# Side-chain swaps in an antibody against an Enterococcus DUF1048 protein

A tyrosine on a loop, surrounded by helices rich in acidic side chains, marks this site on a DUF1048 domain-containing protein from Enterococcus.

Target sequence: MKWYKKMRNEKKRYKDYLKAKEELPKEYGQALTALDHYMMNFVGSGDFMGIFEDLLQLFADGAAEGRSISELVGNDPVKFADEIMAEYPEVLWYSKTRKKLKNEFERIEDK

Starting antibody Fv: VH: EVQLVQSGAEVKKPGSSVKVSCKASGGFSNNDRISWVRQAPGQGLEWMGVIIPNSDTTDYAQKFQGRVTITADESTSTAYMELSSLRSEDTAVYYCARRGRLPGGFALGYWGQGTLVTVSS VL: NFMLTQPHSVSESPGKTVTISCTRSSGSIDSNPVQWYQQRPGSAPTTVIYRYTERPSGVPDRFSGSIDSSSNSASLTISGLKTEDEADYYCQSQEDGTFNLVFGGGTKLTVL

Predicted structure:
């Protein structure tokens, strides 16, 4: 029963996200979609919807406050996306692998 | 305005445990992140660990691994930090802190008032 | 793991400018954003700079942040010093790929 409820909630969560993104002004929705496509290359099995929802809230608030895309994202969208993803190490497929490699080298003492 | 309200000061004996609470007055947000930071008298800030309540994700500083347990209760919007096997050097003010607006660069944007824990015989 | 090294204390007169350094021991200062906190006695820290150079709402523009890749350091600069700026200042960064936060040792600013 927990598995079924979790699966239903994730499906609804994604549908709610898509609806909210469609309610953004066109250029904000397009920018967010481009960021989503980029970030999907790096997300693993963790709570990746957290990243997308947090960015949606940032863009929704920015649009409501009259902030431009360049004010929200800056002039380097790859740098922006990488900074965002860096705040969610638990969802990136390579985070655990990088930590494992670092830990192994810390154990290699004599040579 | 987001406020973090912590439990009151405590005096503990060596070898015991302490559990400090931190209530988010406006409730937890969907992807909230609560860190714990301590500060011994006259000393600097020291990160202890973090919890993401809605995914039950925790991470601890290596120094505290095995002695610290961070939990959260979503129904009361309260995070907890429990430190066991207390020693005199654990005497400190313990802060909870919440991240700020994204992108924040791992900034701690909102801090609780601090909880003094004194470990003495 | 890296350390952030700050001067133990700095002092300067009202109206003058002070710069507090934050030097990273290994890896690049450019790799992980640097924040600055102000802590007055008996109070929790508050953010005065985040992501190297950004000021939160309500922080006066006489507070500024910078980085210098050649010295592997970040700096907090406070111009037009006021007596109310007397406090402890901490820099903070993050270990790449983790939630682990790293704080500098703190700098006591005295305004004479």
């Amino acid at each position: 029963m927990k598995w079924y409820k979790k699966m239903r909630n994730e499906k609804k969560r994604y549908k709610d996200y898509l609806k909210a993104k469609e309610e953004l002004p066109k250029e904000y929705g397009q920018a967010l979609t481009a960021l989503d496509h980029y970030m999907m290359n790096f997300v693993g099995s963790g709570d990746f919807m957290g990243i997308f929802e947090d960015l949606l809230q940032l863009f929704a608030d920015g649009a409501a406050e009259g902030r431009s895309i360049s004010e929200l994202v800056g002039n380097d969208p790859v740098k922006f996306a990488d900074e965002i993803m860096a705040e969610y190490p638990e969802v990136l497929w390579y985070s655990k692998t990088r930590k494992k490699l670092k830990n192994e080298f810390e154990r290699i003492e004599d040579k | 305005e987001v406020q973090l309200v912590q439990s009151g000061a405590e005096v503990k004996k060596p070898g015991s445990s302490v559990k400090v609470s931190c209530k988010a007055s406006g409730g937890f947000s969907n992807n909230d992140r609560i860190s714990w930071v301590r500060q011994a008298p006259g000393q600097g800030l020291e990160w202890m660990g973090v919890i993401i309540p809605n995914s039950d994700t925790t991470d601890y500083a290596q120094k505290f691994q095995g002695r610290v347990t961070i939990t959260a209760d979503e129904s009361t919007s309260t995070a907890y930090m429990e430190l066991s096997s207390l020693r005199s050097e654990d005497t400190a003010v313990y802060y909870c802190a919440r991240r700020g607006r994204l992108p924040g660069g791992f900034a701690l944007g909102y801090w609780g008032q601090g909880t003094l824990v004194t470990v003495s015989s | 793991n890296f350390m952030l090294t700050q001067p133990h204390s700095v002092s300067e007169s009202p109206g003058k400018t002070v710069t507090i350094s934050c030097t990273r021991s290994s890896g690049s200062i450019d790799s992980n954003p640097v924040q600055w906190y102000q802590q007055r006695p008996g109070s929790a820290p508050t953010t005065v700079i985040y992501r190297y150079t950004e000021r939160p709402s309500g922080v006066p523009d006489r507070f500024s942040g910078s980085i210098d890749s050649s010295s592997n350091s970040a700096s907090l600069t406070i111009s037009g010093l006021k007596t109310e700026d007397e406090a402890d200042y901490y820099c903070q960064s993050q270990e790449d790929g983790t939630f682990n936060l790293v704080f500098g040792g703190g700098t006591k600013l005295t305004v004479l």

All structures and binding effects here come from computation, not from experiment. Residues are numbered sequentially along each chain, not by an antibody scheme. Each variant is compared with the parent sequence, the best design so far.

## Heavy-chain Arg99Gln + Arg101Thr

Q: What happens when two CDR-H3 arginines become neutral?

A: Predicted affinity is far lower. In the parent sequence, Arg99 pairs with target Asp54 and hydrogen-bonds to target Tyr88, while Arg101 pairs with target Glu65. The variant cannot be placed reliably, perhaps because this acidic surface needs positive partners.

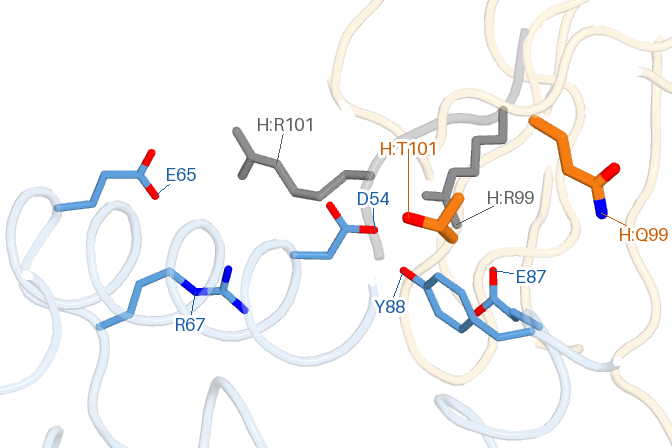
Heavy-chain Arg99Gln + Arg101Thr on the earlier pose near target Asp54, Glu65 and Tyr88, with old side chains gray, new ones orange and target residues blue. Each close-up shows one of several predicted models, with close polar atoms joined by dashes; some don't hold up in repeat predictions, and the text doesn't count them.

## Light-chain Gln94Ser + Phe99Asn

Q: How do smaller polar residues fare in CDR-L3?

A: The variant is a better predicted binder and becomes the parent sequence. Phe99 lies against target Pro89 and Glu90; Asn99 keeps the proline contact and hydrogen-bonds to the glutamate, which phenylalanine cannot do. Position 94 stays marginal. Heavy-chain Arg33 gains a salt bridge to target Glu90, although heavy-chain Arg99 loses its bridge to target Asp54.

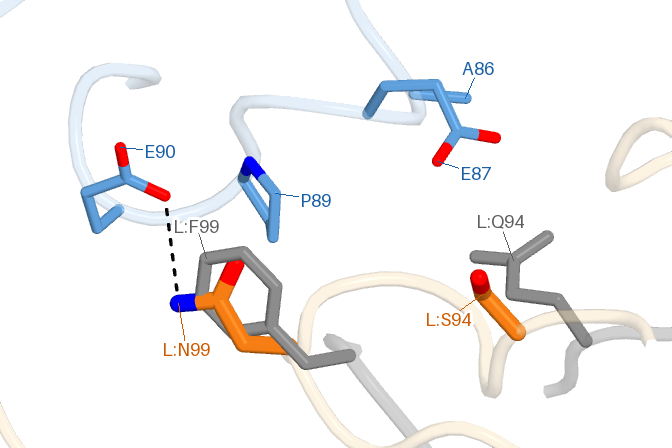
Light-chain Gln94Ser + Phe99Asn beside target Ala86, Glu87, Pro89 and Glu90.

## Heavy-chain Ile52Asn + Phe106Ser, light-chain Pro33Arg

Q: What if nonpolar residues in CDR-H2, CDR-H3 and CDR-L1 turn polar?

A: The variant is predicted to bind far more weakly. Ile52's packing against target Glu90 disappears, and Ser106 contacts target Glu87 but lacks the ring's reach to Glu83 and Ile84. New hydrogen bonds, from Ser106 to target Glu87 and from light-chain Arg33 to target Glu83's backbone, apparently cannot compensate.

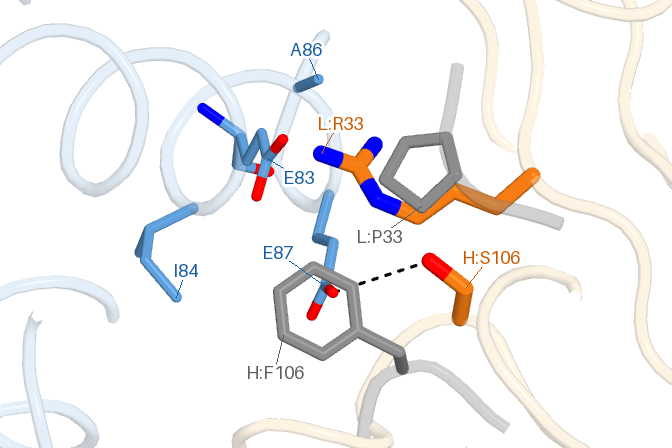
Light-chain Pro33Arg and heavy-chain Phe106Ser near target Glu83, Ile84 and Glu87.

## Heavy-chain Gly100Gln + Gly104Ser, light-chain Thr98Ser

Q: Suppose two CDR-H3 glycines gain side chains while a CDR-L3 threonine shrinks?

A: Predicted affinity is much lower. Neither heavy-chain position holds a lasting target contact before or after. Thr98 rests against target Lys99, whereas Ser98 only grazes target Pro89. These contacts hardly explain so large a drop.

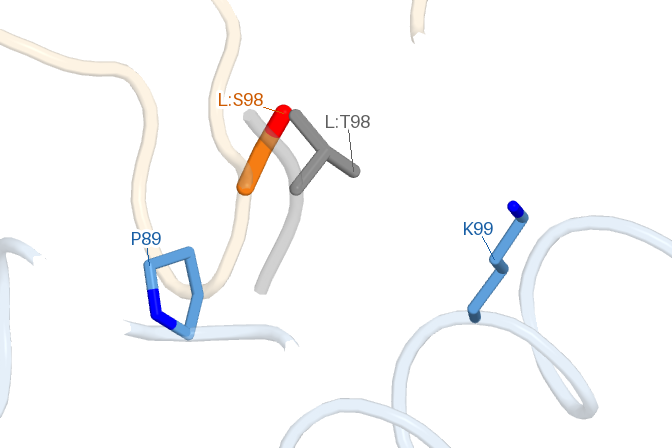
Light-chain Thr98Ser with target Pro89 and Lys99.

## Heavy-chain Pro103Leu + Phe106Arg

Q: What do leucine and arginine do here in CDR-H3?

A: Predicted affinity is about unchanged, and the parent sequence stays. The pose shifts: position 103 moves from target Leu58 to Phe80, Glu83 and Ile84, while position 106 trades target Glu83 and Ile84 for Pro89. New backbone hydrogen bonds to target Glu87 may offset the salt bridges lost by heavy-chain Arg99 and Arg101.

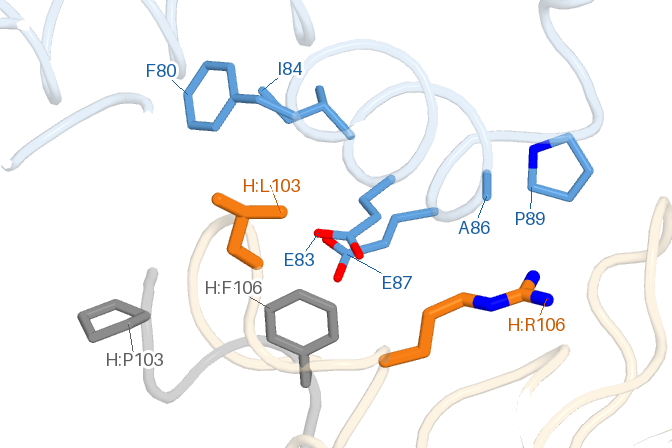
Heavy-chain Pro103Leu + Phe106Arg near target Phe80, Ile84 and Glu87, with the old binder laid onto the new pose.

## Heavy-chain Leu102Ile, light-chain Pro33Phe + Ser94Asn

Q: What comes of different branching in CDR-H3, an aromatic in CDR-L1 and an amide in CDR-L3?

A: Predicted affinity is higher, and all three swaps carry forward. Ile102 keeps target Asp54, Leu55 and Ile84 and exchanges Leu58 for Tyr88. Phe33, like proline, meets target Glu83; Asn94 has no lasting contact. The backbones of heavy-chain Gly104 and Gly105 now hydrogen-bond to target Glu87. CDR-H3 may sit better, but no single swap can take the credit.

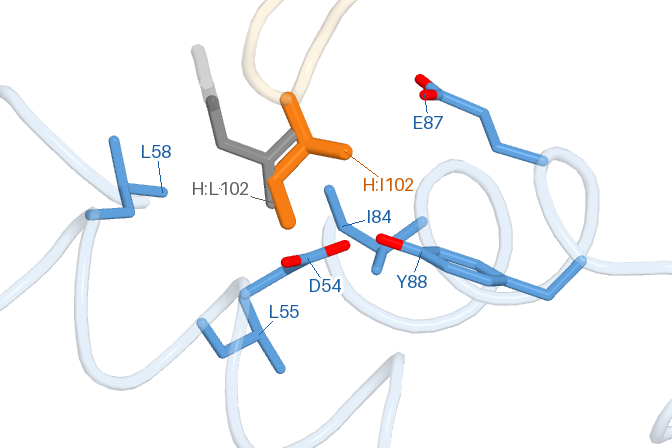
Heavy-chain Leu102Ile among target Asp54, Leu55, Leu58, Ile84 and Tyr88.

## Heavy-chain Ile102Leu, light-chain Thr98Ser

Q: What if leucine returns, alongside a CDR-L3 serine?

A: This is a poorer predicted binder. Both isomers at 102 touch target Asp54, Leu55, Ile84 and Tyr88, and either residue at 98 merely brushes target Pro89. The contacts leave the loss unexplained.

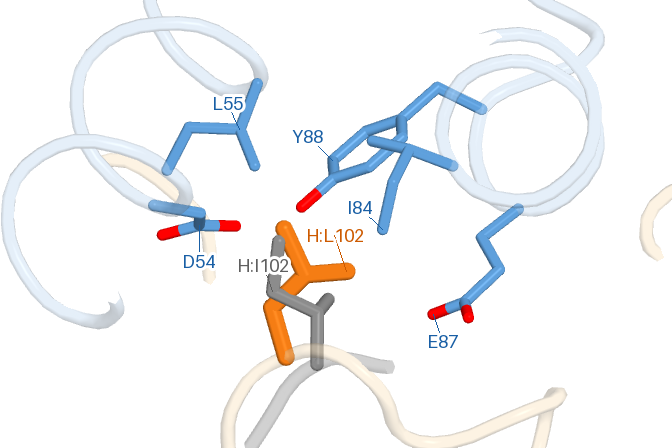
Heavy-chain Ile102Leu among target Asp54, Leu55, Ile84 and Tyr88.

## Heavy-chain Ile102Leu, light-chain Asn99Phe

Q: And if that leucine comes with the original CDR-L3 phenylalanine?

A: Predicted affinity is far lower. Leu102 keeps the same neighbours, but Phe99 gives up the hydrogen bond to target Glu90, which also loses heavy-chain Arg33 and Ile52. The steeper fall than in the previous variant suggests that this network matters.

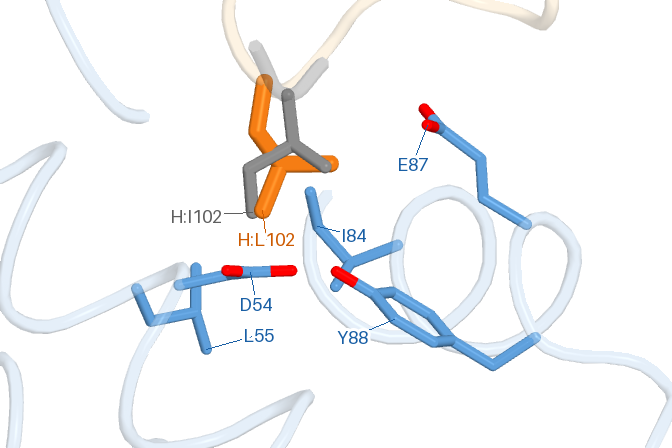
Heavy-chain Ile102Leu beside target Leu55, Ile84, Glu87 and Tyr88.

## Light-chain Asp96Ser + Thr98Val

Q: How does CDR-L3 respond to losing a charge and gaining a valine?

A: The variant is a much poorer predicted binder. Asp96 forms a salt bridge with target Arg98, and serine offers no replacement. Position 98 skims target Pro89 either way, so the missing charge pair is the likelier cause.

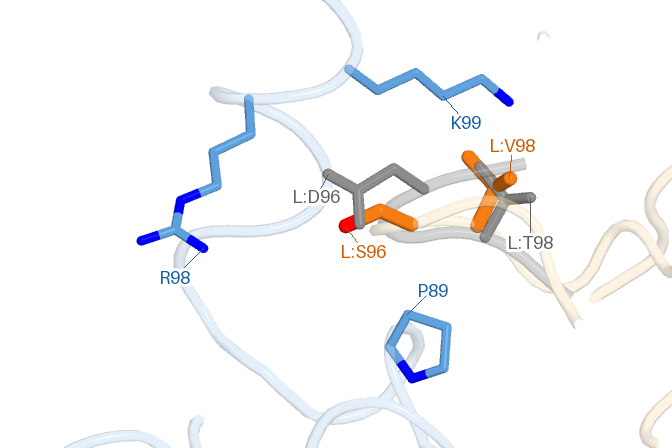
Light-chain Asp96Ser + Thr98Val near target Pro89, Arg98 and Lys99.

## Heavy-chain Arg101Tyr + Ile102Tyr

Q: What do adjacent tyrosines do in CDR-H3?

A: The antibody is predicted to bind much more weakly. Position 101 loses its salt bridge to target Asp61. Tyr102 hydrogen-bonds to that aspartate but leaves target Leu55, Ile84 and Tyr88, a patch that may suit a compact aliphatic group better.

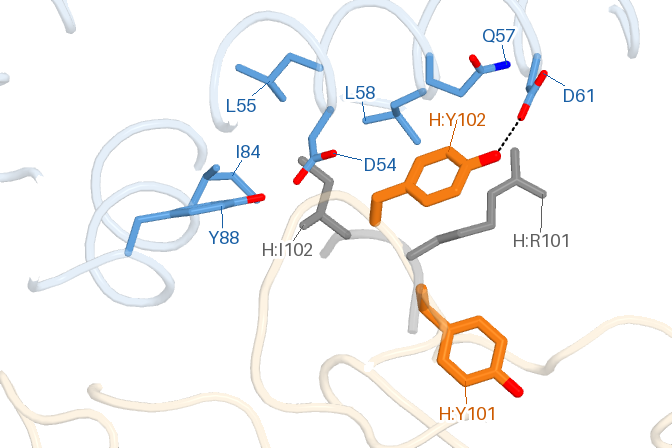
Heavy-chain Arg101Tyr + Ile102Tyr with target Leu55, Gln57, Asp61 and Ile84.

## Heavy-chain Asn31Asp, light-chain Gly97Ser

Q: Suppose CDR-H1 gains an acid and CDR-L3 a serine?

A: Predicted affinity is far lower, and no dependable pose emerges. Asn31 hydrogen-bonds to target Asp54 and the backbone of target Gly50, whereas Gly97 only grazes target Pro89 and Ser95. Aspartate lacks the amide's donor group and would plausibly repel the target's acid.

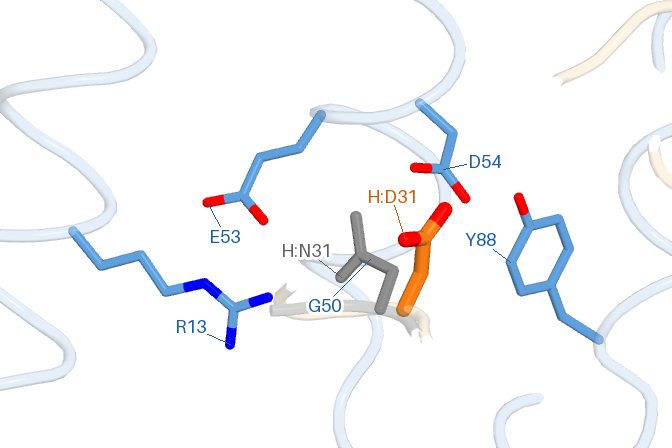
Heavy-chain Asn31Asp on the earlier pose, near target Gly50, Glu53 and Asp54.

## Heavy-chain Asn31Arg + Phe106Lys

Q: What about positive charges in CDR-H1 and CDR-H3?

A: Predicted affinity is lower. Arg31 forms a salt bridge with target Asp54 but loses the hydrogen bond to target Gly50. Lys106 hydrogen-bonds to target Ala86's backbone, replacing ring packing across Ala86, Glu87 and Pro89. Complementary charge seems insufficient without local fit.

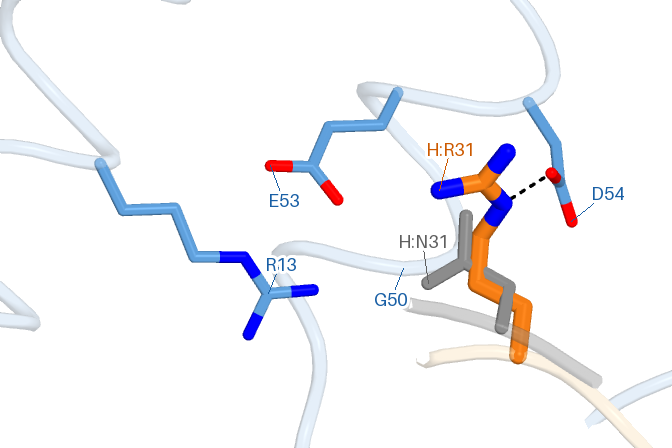
Heavy-chain Asn31Arg near target Arg13, Gly50, Glu53 and Asp54.

## Heavy-chain Gly100Leu + Gly104Ser

Q: What if two CDR-H3 glycines become leucine and serine?

A: The variant is predicted to bind more tightly and becomes the parent sequence. Ser104 retains glycine's backbone hydrogen bond to target Glu87 and adds another through its hydroxyl; position 100 still has no lasting contact. Gly104Ser also appears in an earlier, much poorer predicted binder, so any benefit probably depends on its companions.

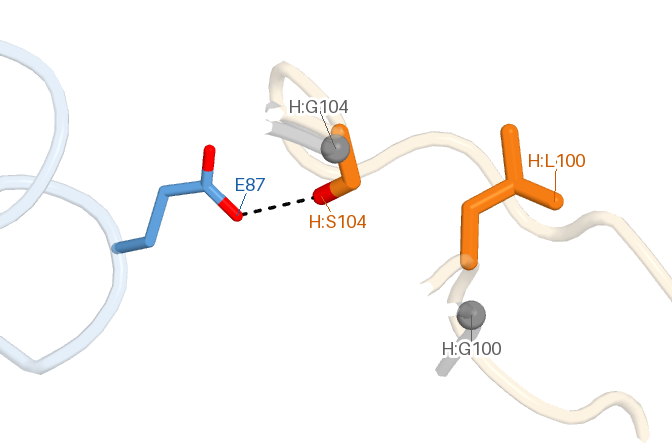
Heavy-chain Gly100Leu + Gly104Ser with target Glu87.

## Heavy-chain Arg33Ile + Arg99His, light-chain Asn99Trp

Q: What follows when CDR-H1 and CDR-H3 each exchange an arginine and CDR-L3 takes a tryptophan?

A: The result is a far poorer predicted binder, with no trustworthy placement. In the parent sequence, both arginines hydrogen-bond to target Glu87's backbone, while Arg33 and Asn99 hold target Glu90. The swaps probably dismantle this polar network.

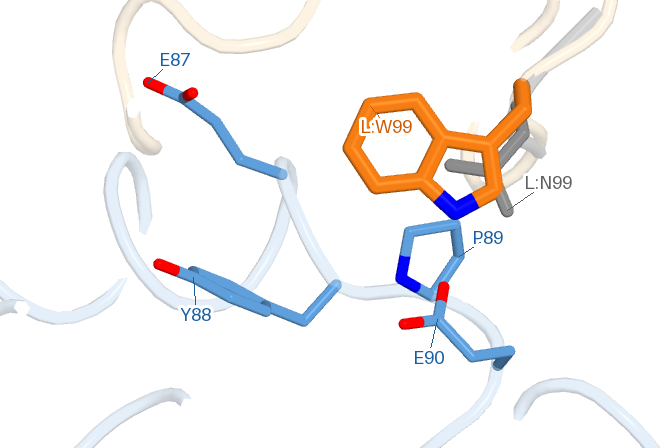
Light-chain Asn99Trp on the earlier pose, beside target Pro89 and Glu90.

## Heavy-chain Arg99Leu + Ile102Leu

Q: How does CDR-H3 fare with leucine at both positions?

A: Predicted affinity is much lower, and the pose is uncertain. Leucine cannot reproduce Arg99's hydrogen bond to target Glu87's backbone, and Ile102's fit against target Leu55, Ile84 and Tyr88 may also suffer.

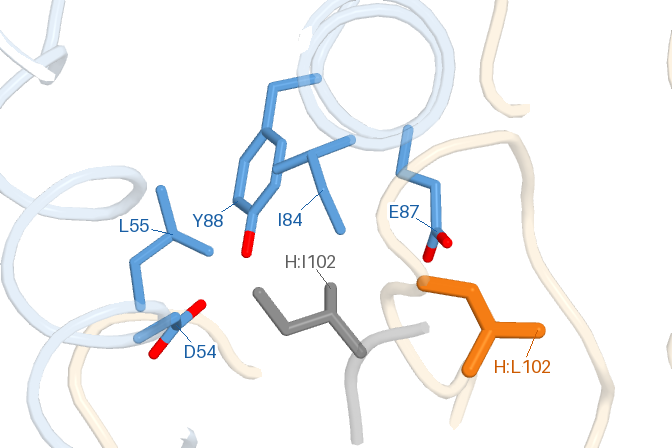
Heavy-chain Ile102Leu on the earlier pose, among target Leu55, Ile84 and Tyr88.

## What this target wants

The best design carries heavy-chain Gly100Leu + Leu102Ile + Gly104Ser and light-chain Pro33Phe + Gln94Asn + Phe99Asn. It is a far better predicted binder than the start, with a confidently modelled interface.

Final sequence: VH: EVQLVQSGAEVKKPGSSVKVSCKASGGFSNNDRISWVRQAPGQGLEWMGVIIPNSDTTDYAQKFQGRVTITADESTSTAYMELSSLRSEDTAVYYCARRLRIPSGFALGYWGQGTLVTVSS VL: NFMLTQPHSVSESPGKTVTISCTRSSGSIDSNFVQWYQQRPGSAPTTVIYRYTERPSGVPDRFSGSIDSSSNSASLTISGLKTEDEADYYCQSNEDGTNNLVFGGGTKLTVL

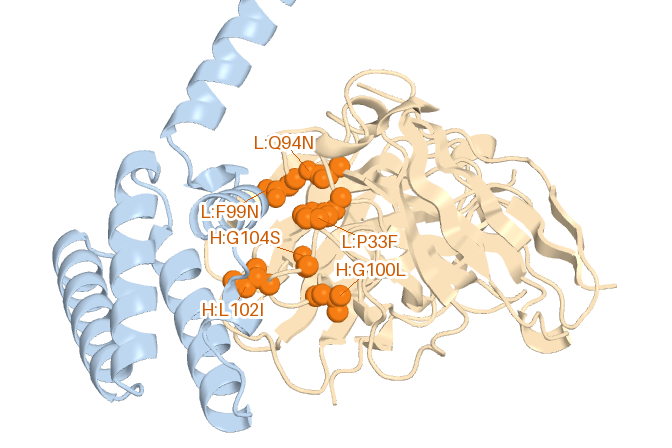
The final complex, with the target pale blue, the binder pale orange and side chains that differ from the start as orange spheres.

Because the swaps come in groups, individual preferences are inferences. On the heavy chain, the predictions favor a compact Ile102 against target Leu55, Ile84 and Tyr88, and an aromatic Phe106 over target Ala86 and Glu87. They also favor well-placed hydrogen-bond donors: heavy-chain Asn31 at target Gly50 and Asp54; heavy-chain Arg99, Ser104 and the Gly105 backbone at target Glu87; and heavy-chain Arg33 with light-chain Asn99 at target Glu90. Light-chain Asp96 supplies the acid for target Arg98.

The predictions argue against removing the heavy-chain interface arginines, putting either charge at heavy-chain 31, or placing aromatic rings at heavy-chain 102 or light-chain 99.